Edits to a minibinder against a DUF2087 protein

The target was a DUF2087 domain-containing protein from the Terrabacteria group: MHDFSKLKNYLDVEGRVKQFPSKRNKGKLQKLVLEYLADKFEPGVIYTEKEVNALLNQHHTFTDPAMLRREMFENGLIHRKSDGSEYWCSYTHTNSA

The starting binder was a 91-residue minibinder: MSEESVREILKNNPELFDSLFEAYMEDKALGSTEAEAFEFVLNNFYNWLESQGIPPEEEGEEVEVEGFTLTKAELEHIEVLKELLKEYEAQ

Backbone model:
């Protein structure tokens, strides 16, 4: 299990991301939020962009799934075809160091 | 960004100061440690800077303080925030 205890001020009582952290510290908290969201994806499932946005909207409160999707892609947590027709998550929860 | 710049920004933007104070007081009410509260305040301050087109500086030597990784500049900014918010709280 990844340690998300540092996110307590960024999640609401239902576990949805209520605020995206600042970029400070080379974006470490941002990356942790994105990993938290990646855990909501089912491995091996192919999603359309609409389905990715819908899943993200179930897990955050500020209605910006496009930004979250872009950040997840740029951080290598989700992947896509070059035409954007298919998305998938290959994020593997690694053992904590 | 210098300590003087942080003070000037907060003096010139009272709505920002009020929002940071609110975040600080809510976090304390949840039982957060002082380090947790001020790390959150720092993140809110930096989010505001980013919204104004003033990107926070991320480079520099890093130190670990109570489980948080901070640069020397971030430590200086936290100390200013602590001073100002605690002084206001004591009123």
């Amino acid at each position: 299990m990844h340690d998300f205890s540092k996110l307590k001020n960024y999640l609401d009582v239902e576990g949805r991301v209520k605020q995206f952290p600042s970029k400070r510290n080379k974006g470490k908290l941002q990356k942790l939020v994105l990993e938290y969201l990646a855990d909501k994806f089912e491995p091996g499932v192919i999603y359309t962009e609409k389905e990715v946005n819908a899943l993200l909207n179930q897990h955050h409160t500020f209605t910006d799934p496009a930004m979250l999707r872009r950040e997840m892609f740029e951080n290598g947590l989700i992947h896509r075809k070059s035409d954007g027709s298919e998305y998938w998550c290959s994020y593997t929860h690694t053992n904590s160091a | 960004m210098s300590e003087e710049s942080v003070r000037e920004i907060l003096k010139n933007n009272p709505e920002l100061f009020d929002s940071l104070f609110e975040a600080y007081m809510e976090d304390k009410a949840l039982g957060s440690t002082e380090a947790e509260a001020f790390e959150f305040v720092l993140n809110n301050f930096y989010n505001w800077l980013e919204s104004q087109g003033i990107p926070p500086e991320e480079e520099g030597e890093e130190v670990e303080v109570e489980g948080f990784t901070l640069t020397k500049a971030e430590l200086e900014h936290i100390e200013v925030l602590k001073e100002l918010l605690k002084e206001y709280e004591a009123q």

The site on the target combined helical residues (Lys8, Asn9, Tyr10 and Leu29) with loop residues (Lys6 and the stretch from Lys18 to Asn25, including Arg24). The binder met this polar, positively charged surface mainly with its third helix. All structures and outcomes were computed, with variants compared by an interface score, and none was measured. Each variant was made from the parent sequence, meaning the best design up to that point.

The first variant changed binder phenylalanine 40 to glutamate, replacing a third-helix ring that lay against target Asn9 and Tyr10. It was inferior by the score and was dropped. No reliable bound arrangement emerged, perhaps because a carboxylate was costly to bury where the ring had been.

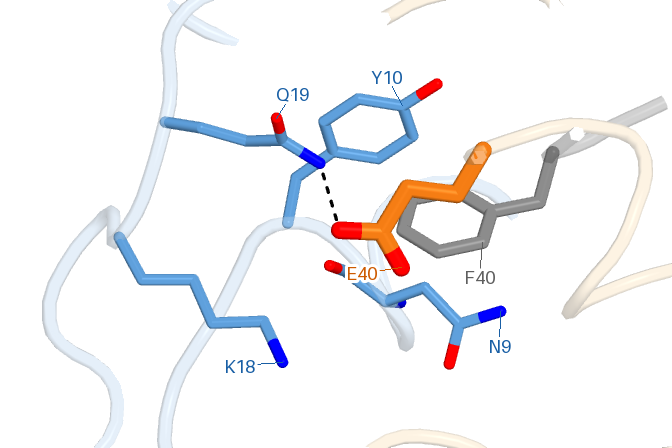
Phenylalanine 40 (gray) to glutamate (orange), with target Asn9, Tyr10 and Gln19 (blue). Dashes in these pictures mark polar contacts in a single prediction; the text follows the consensus of the predictions, so the two can differ.

In the binder's fourth helix, glutamate 74 to aspartate shortened a side chain that formed a salt bridge with target Arg24. This variant was superior by the score and became the parent sequence. Asp74 kept the bridge and also pressed against Arg24, while binder Glu39 gained a hydrogen bond to target Tyr10. Other contacts were lost, so the benefit may have come from a small resettling of the interface.

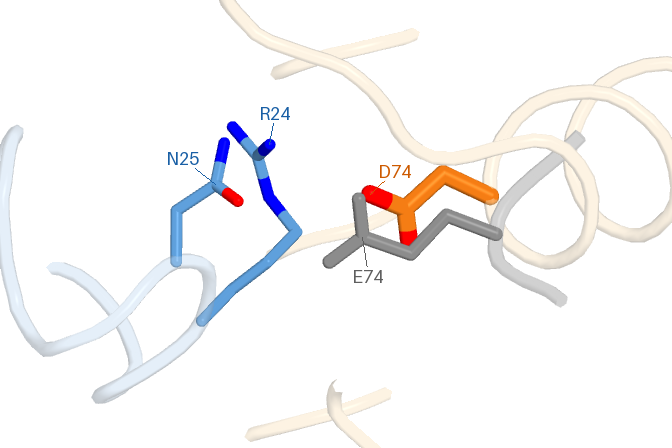
Glutamate 74 to aspartate, beside target Arg24 and Asn25.

Glutamate 26 to aspartate shortened an acid in the binder's second helix that paired with target Lys18. The score was about level, and Glu26 stayed. Asp26 made no lasting contact, suggesting that this salt bridge contributed little.

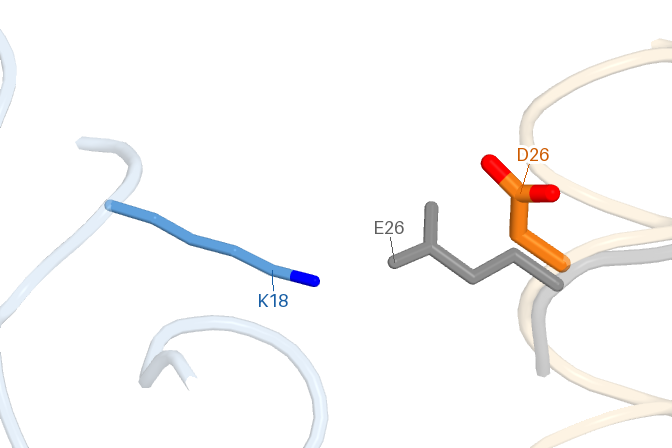
Glutamate 26 to aspartate, with target Lys18.

Next came asparagine 43 to serine, in the third helix. The asparagine had touched and hydrogen-bonded to target Tyr10 and Ser22. By the score the variant was superior, and the edit was carried forward. Ser43 still bonded to Tyr10 and the Ser22 backbone, and binder Glu39 now rested against Tyr10. The smaller side chain probably supplied the useful bonds with less crowding.

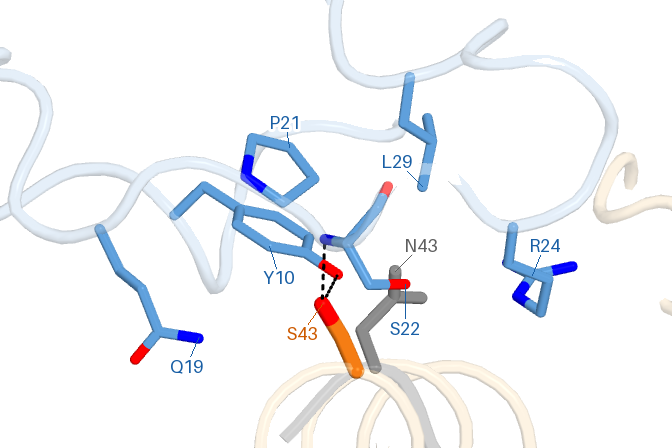
Asparagine 43 to serine, among target Tyr10, Pro21 and Ser22.

Phenylalanine 40 to tryptophan was paired with serine 43 to isoleucine. In the parent sequence, Phe40 covered target Asn9, Tyr10 and Gln19, while Ser43 bonded to Tyr10 and Ser22. The pair proved far inferior by the score and was discarded. The binder could not be placed with confidence. Added bulk near Tyr10 was a plausible cause, though neither edit could be blamed alone.

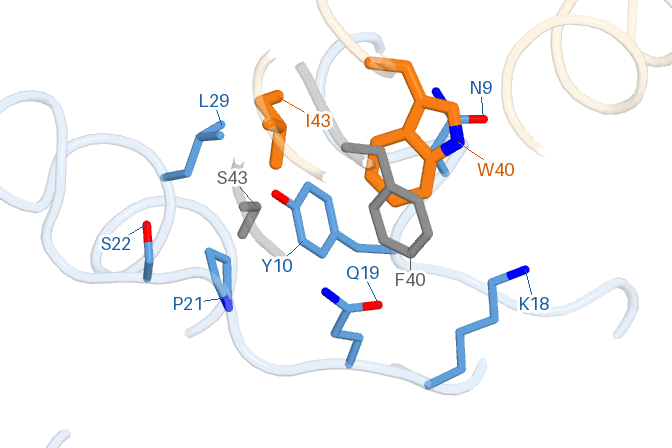
Phenylalanine 40 to tryptophan and serine 43 to isoleucine, with target Asn9, Tyr10, Gln19 and Ser22.

Glycine 67 to tryptophan altered a binder loop residue that only grazed target Lys6. The result was far inferior by the score, so Gly67 remained. The prediction gave no dependable complex to inspect. The loop may have needed a backbone shape that glycine adopts easily, or lacked room for a large ring.

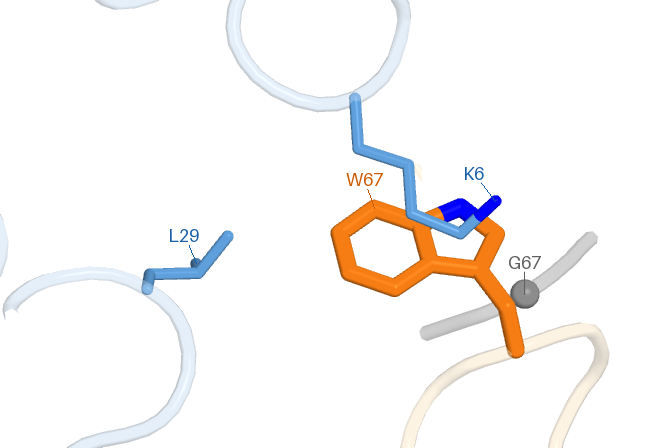
Glycine 67 to tryptophan, with target Lys6 and Leu29.

Asparagine 47 to tryptophan replaced a third-helix residue that bonded to the backbone of target Phe20 and leaned on Ser22. This left the score essentially unchanged, and the parent sequence stood. Trp47 kept the bond and spread over target Phe20, Pro21 and Ser22. Hydrogen bonds appeared elsewhere, but binder Asp74 lost its salt bridge to Arg24, so gains and losses may have cancelled.

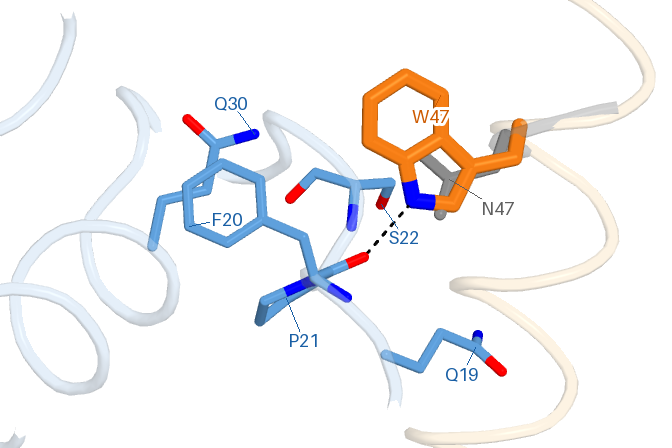
Asparagine 47 to tryptophan, by target Phe20, Pro21 and Ser22.

Another variant combined asparagine 44 to tyrosine, in the third helix, with threonine 69 to arginine, in the second strand. Asn44 had hydrogen-bonded to target Gln19, and Thr69 had touched target Asn25 while its backbone bonded to Arg24. Far inferior by the score, the combination was set aside. Tyr44 met Gln19 without the hydrogen bond, Arg69 lost the Asn25 contact, and binder Ser43 let go of the Ser22 backbone. Either the ring's bulk or extra positive charge near a basic surface could have been responsible.

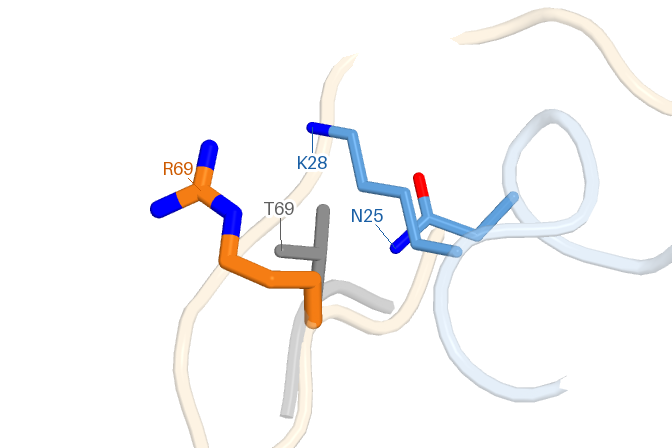
Threonine 69 to arginine, with target Asn25 and Lys28.

Aspartate 27 to alanine, in the second helix, came together with aspartate 74 to glutamate, which restored the starting residue there. Asp27 had rested on target Asn9, and Asp74 had paired with Arg24. This variant was far superior by the score, and both edits entered the parent sequence. Ala27 only brushed Asn9, while Glu74 kept both the close contact and the salt bridge with Arg24. The contacts did not explain so large a gain. Removing a partly buried charge at 27 may have helped, but that edit was never tested alone.

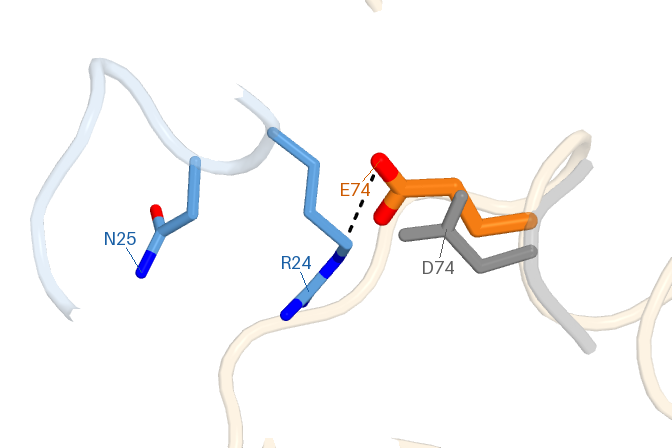
Aspartate 74 to glutamate, beside target Arg24 and Asn25.

Glutamate 39 to phenylalanine was tried with threonine 69 to histidine. From the third helix, Glu39 had bonded to target Tyr10, touched Leu29 and formed a salt bridge with Arg24, while Thr69 met Arg24 and Asn25. The variant was inferior by the score and was not kept. Phe39 lay against target Arg24, Asn25 and Leu29, and His69 reached Asn25, Lys26 and Lys28. These contacts apparently did not repay the lost bonds to Arg24 and Tyr10, including the one from binder Ser43.

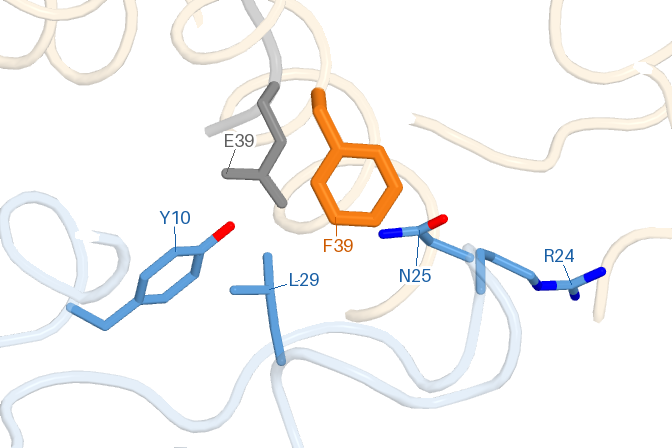
Glutamate 39 to phenylalanine, among target Tyr10, Arg24, Asn25 and Leu29.

Phenylalanine 40 to serine and serine 43 to threonine changed the ring over target Asn9, Tyr10 and Gln19 along with the hydroxyl between Tyr10 and Ser22. By the score this pair was far inferior, leaving the parent sequence in place. Ser40 reached only Asn9. Thr43 held Tyr10 and touched Pro21 but missed the Ser22 backbone, and binder Thr69 and Glu74 lost bonds to Arg24. Losing the ring was a likely contributor, given the earlier glutamate variant at 40.

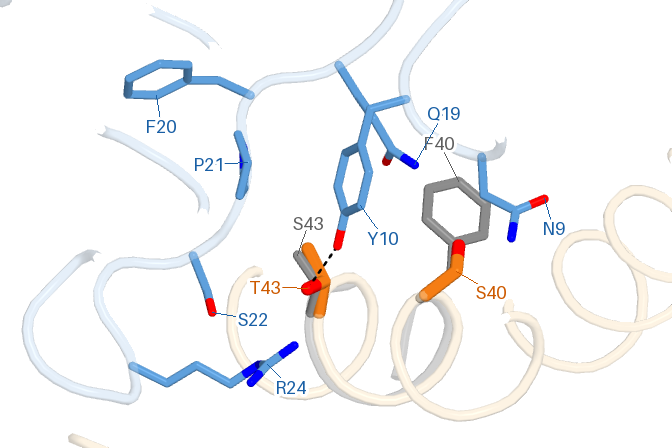
Phenylalanine 40 to serine and serine 43 to threonine, with target Asn9, Tyr10, Pro21 and Ser22.

Serine 43 to asparagine was then combined with threonine 69 to serine. Ser43 had bonded to target Tyr10 and Ser22, and Thr69 had contacted Arg24 and Asn25. The outcome was inferior by the score, and neither edit was retained. Asn43 recovered its earlier bonds, but binder Glu39 no longer lay against Tyr10, consistent with crowding by asparagine. Ser69 kept its backbone bond to Arg24 but lost Asn25, perhaps for want of threonine's methyl group.

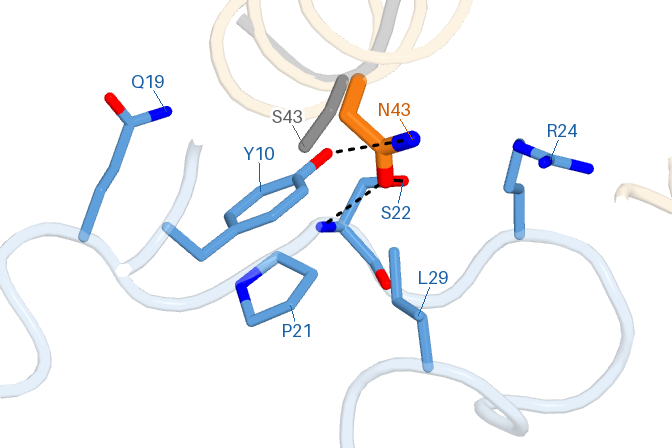
Serine 43 to asparagine, among target Tyr10, Pro21 and Ser22.

Glutamate 58 to arginine reversed the charge of a binder loop residue that had no persistent target contact in the parent sequence. It came out inferior by the score, and Glu58 stayed. Arg58 touched target Lys23 and bonded to its backbone, while binder Thr69 lost its bond to Arg24. Repulsion from this basic loop may have outweighed the new contact.

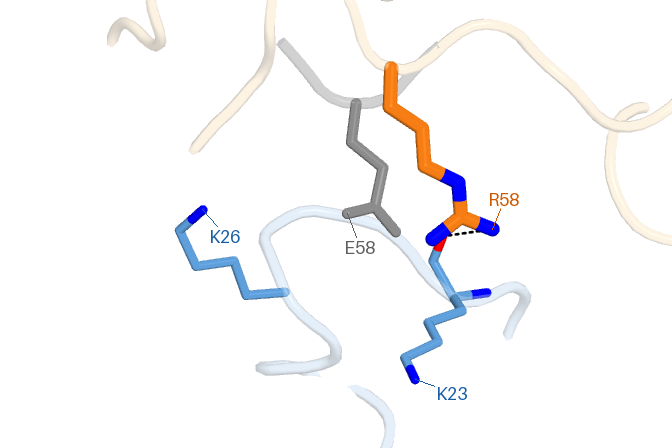
Glutamate 58 to arginine, with target Lys23 and Lys26.

Tyrosine 46 to asparagine removed a third-helix ring that lay against target Arg24. The variant was inferior by the score and went no further. Asn46 only skimmed Ser22 and Arg24, and binder Glu74 sat less closely against the arginine. The tyrosine's broad face probably helped hold Arg24 in position.

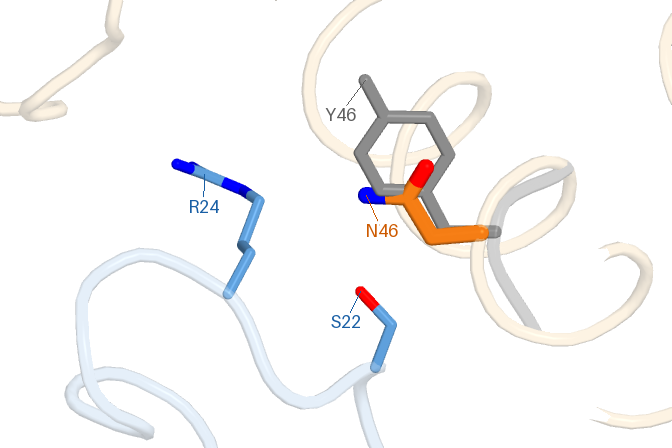
Tyrosine 46 to asparagine, near target Ser22 and Arg24.

Asparagine 44 to isoleucine took away the binder amide that hydrogen-bonded to target Gln19. The variant and the parent sequence were comparable by the score, and Asn44 was retained. Ile44 nestled against Gln19, and binder Glu50 gained a salt bridge with target Lys23. The hydrogen bond therefore seemed replaceable.

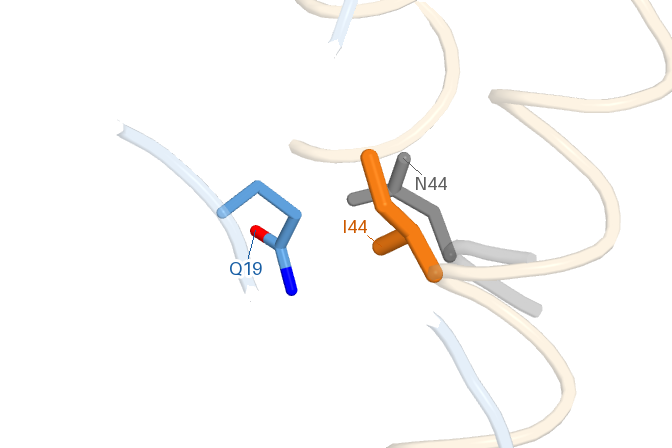
Asparagine 44 to isoleucine, with target Gln19.

Glutamate 39 to arginine was joined by leucine 70 to phenylalanine, in the second strand. Glu39 had engaged target Tyr10, Arg24 and Leu29, whereas Leu70 hardly reached Arg24. This variant was far inferior by the score and was rejected. Arg39 kept only Leu29, Phe70 found no stable partner, and binder Ser43 and Thr69 lost their bonds to Tyr10 and Arg24, respectively. A positive charge in place of Arg24's acidic partner was the likelier cause, although the edits were not separated.

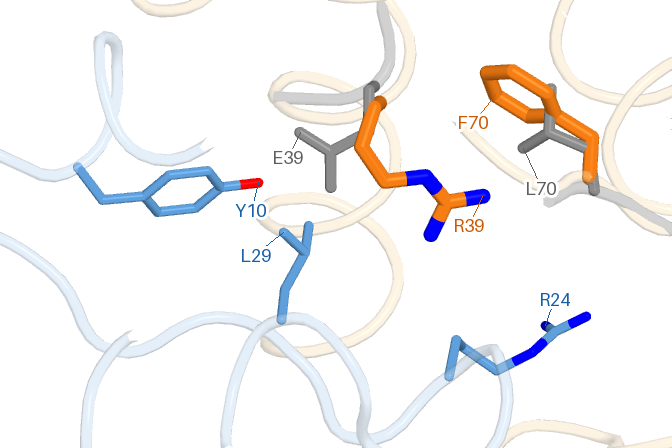
Glutamate 39 to arginine and leucine 70 to phenylalanine, with target Tyr10, Arg24 and Leu29.

The best design overall carried aspartate 27 to alanine and asparagine 43 to serine, with position 74 back at glutamate. It was far superior to the start by the score, and its interface was predicted with confidence.

Its sequence was: MSEESVREILKNNPELFDSLFEAYMEAKALGSTEAEAFEFVLSNFYNWLESQGIPPEEEGEEVEVEGFTLTKAELEHIEVLKELLKEYEAQ

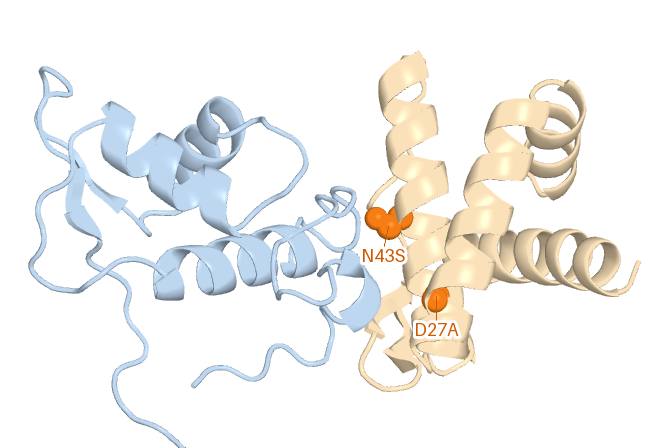
The final complex, with the target in pale blue, the binder in pale orange, and binder Ala27 and Ser43 as orange spheres.

Taken together, the predictions favored a binder organized around target Tyr10 and Arg24. At Tyr10 they preferred phenylalanine at binder position 40 and a small hydrogen-bonding serine at 43, with glutamate at 39 linking Tyr10 to Arg24. Around Arg24 they favored an aromatic ring at 46, an acid at 74 (either length formed the salt bridge), and threonine at 69, which also touched target Asn25. A small neutral residue suited position 27, though the evidence at 27, 39 and 69 came only from paired edits.

Binder positions 26, 44 and 47 each tolerated a substitution without benefit. The predictions disfavored replacing Phe40, stripping the ring from 46, putting a bulky residue in place of Gly67, and adding positive charge opposite this already basic site.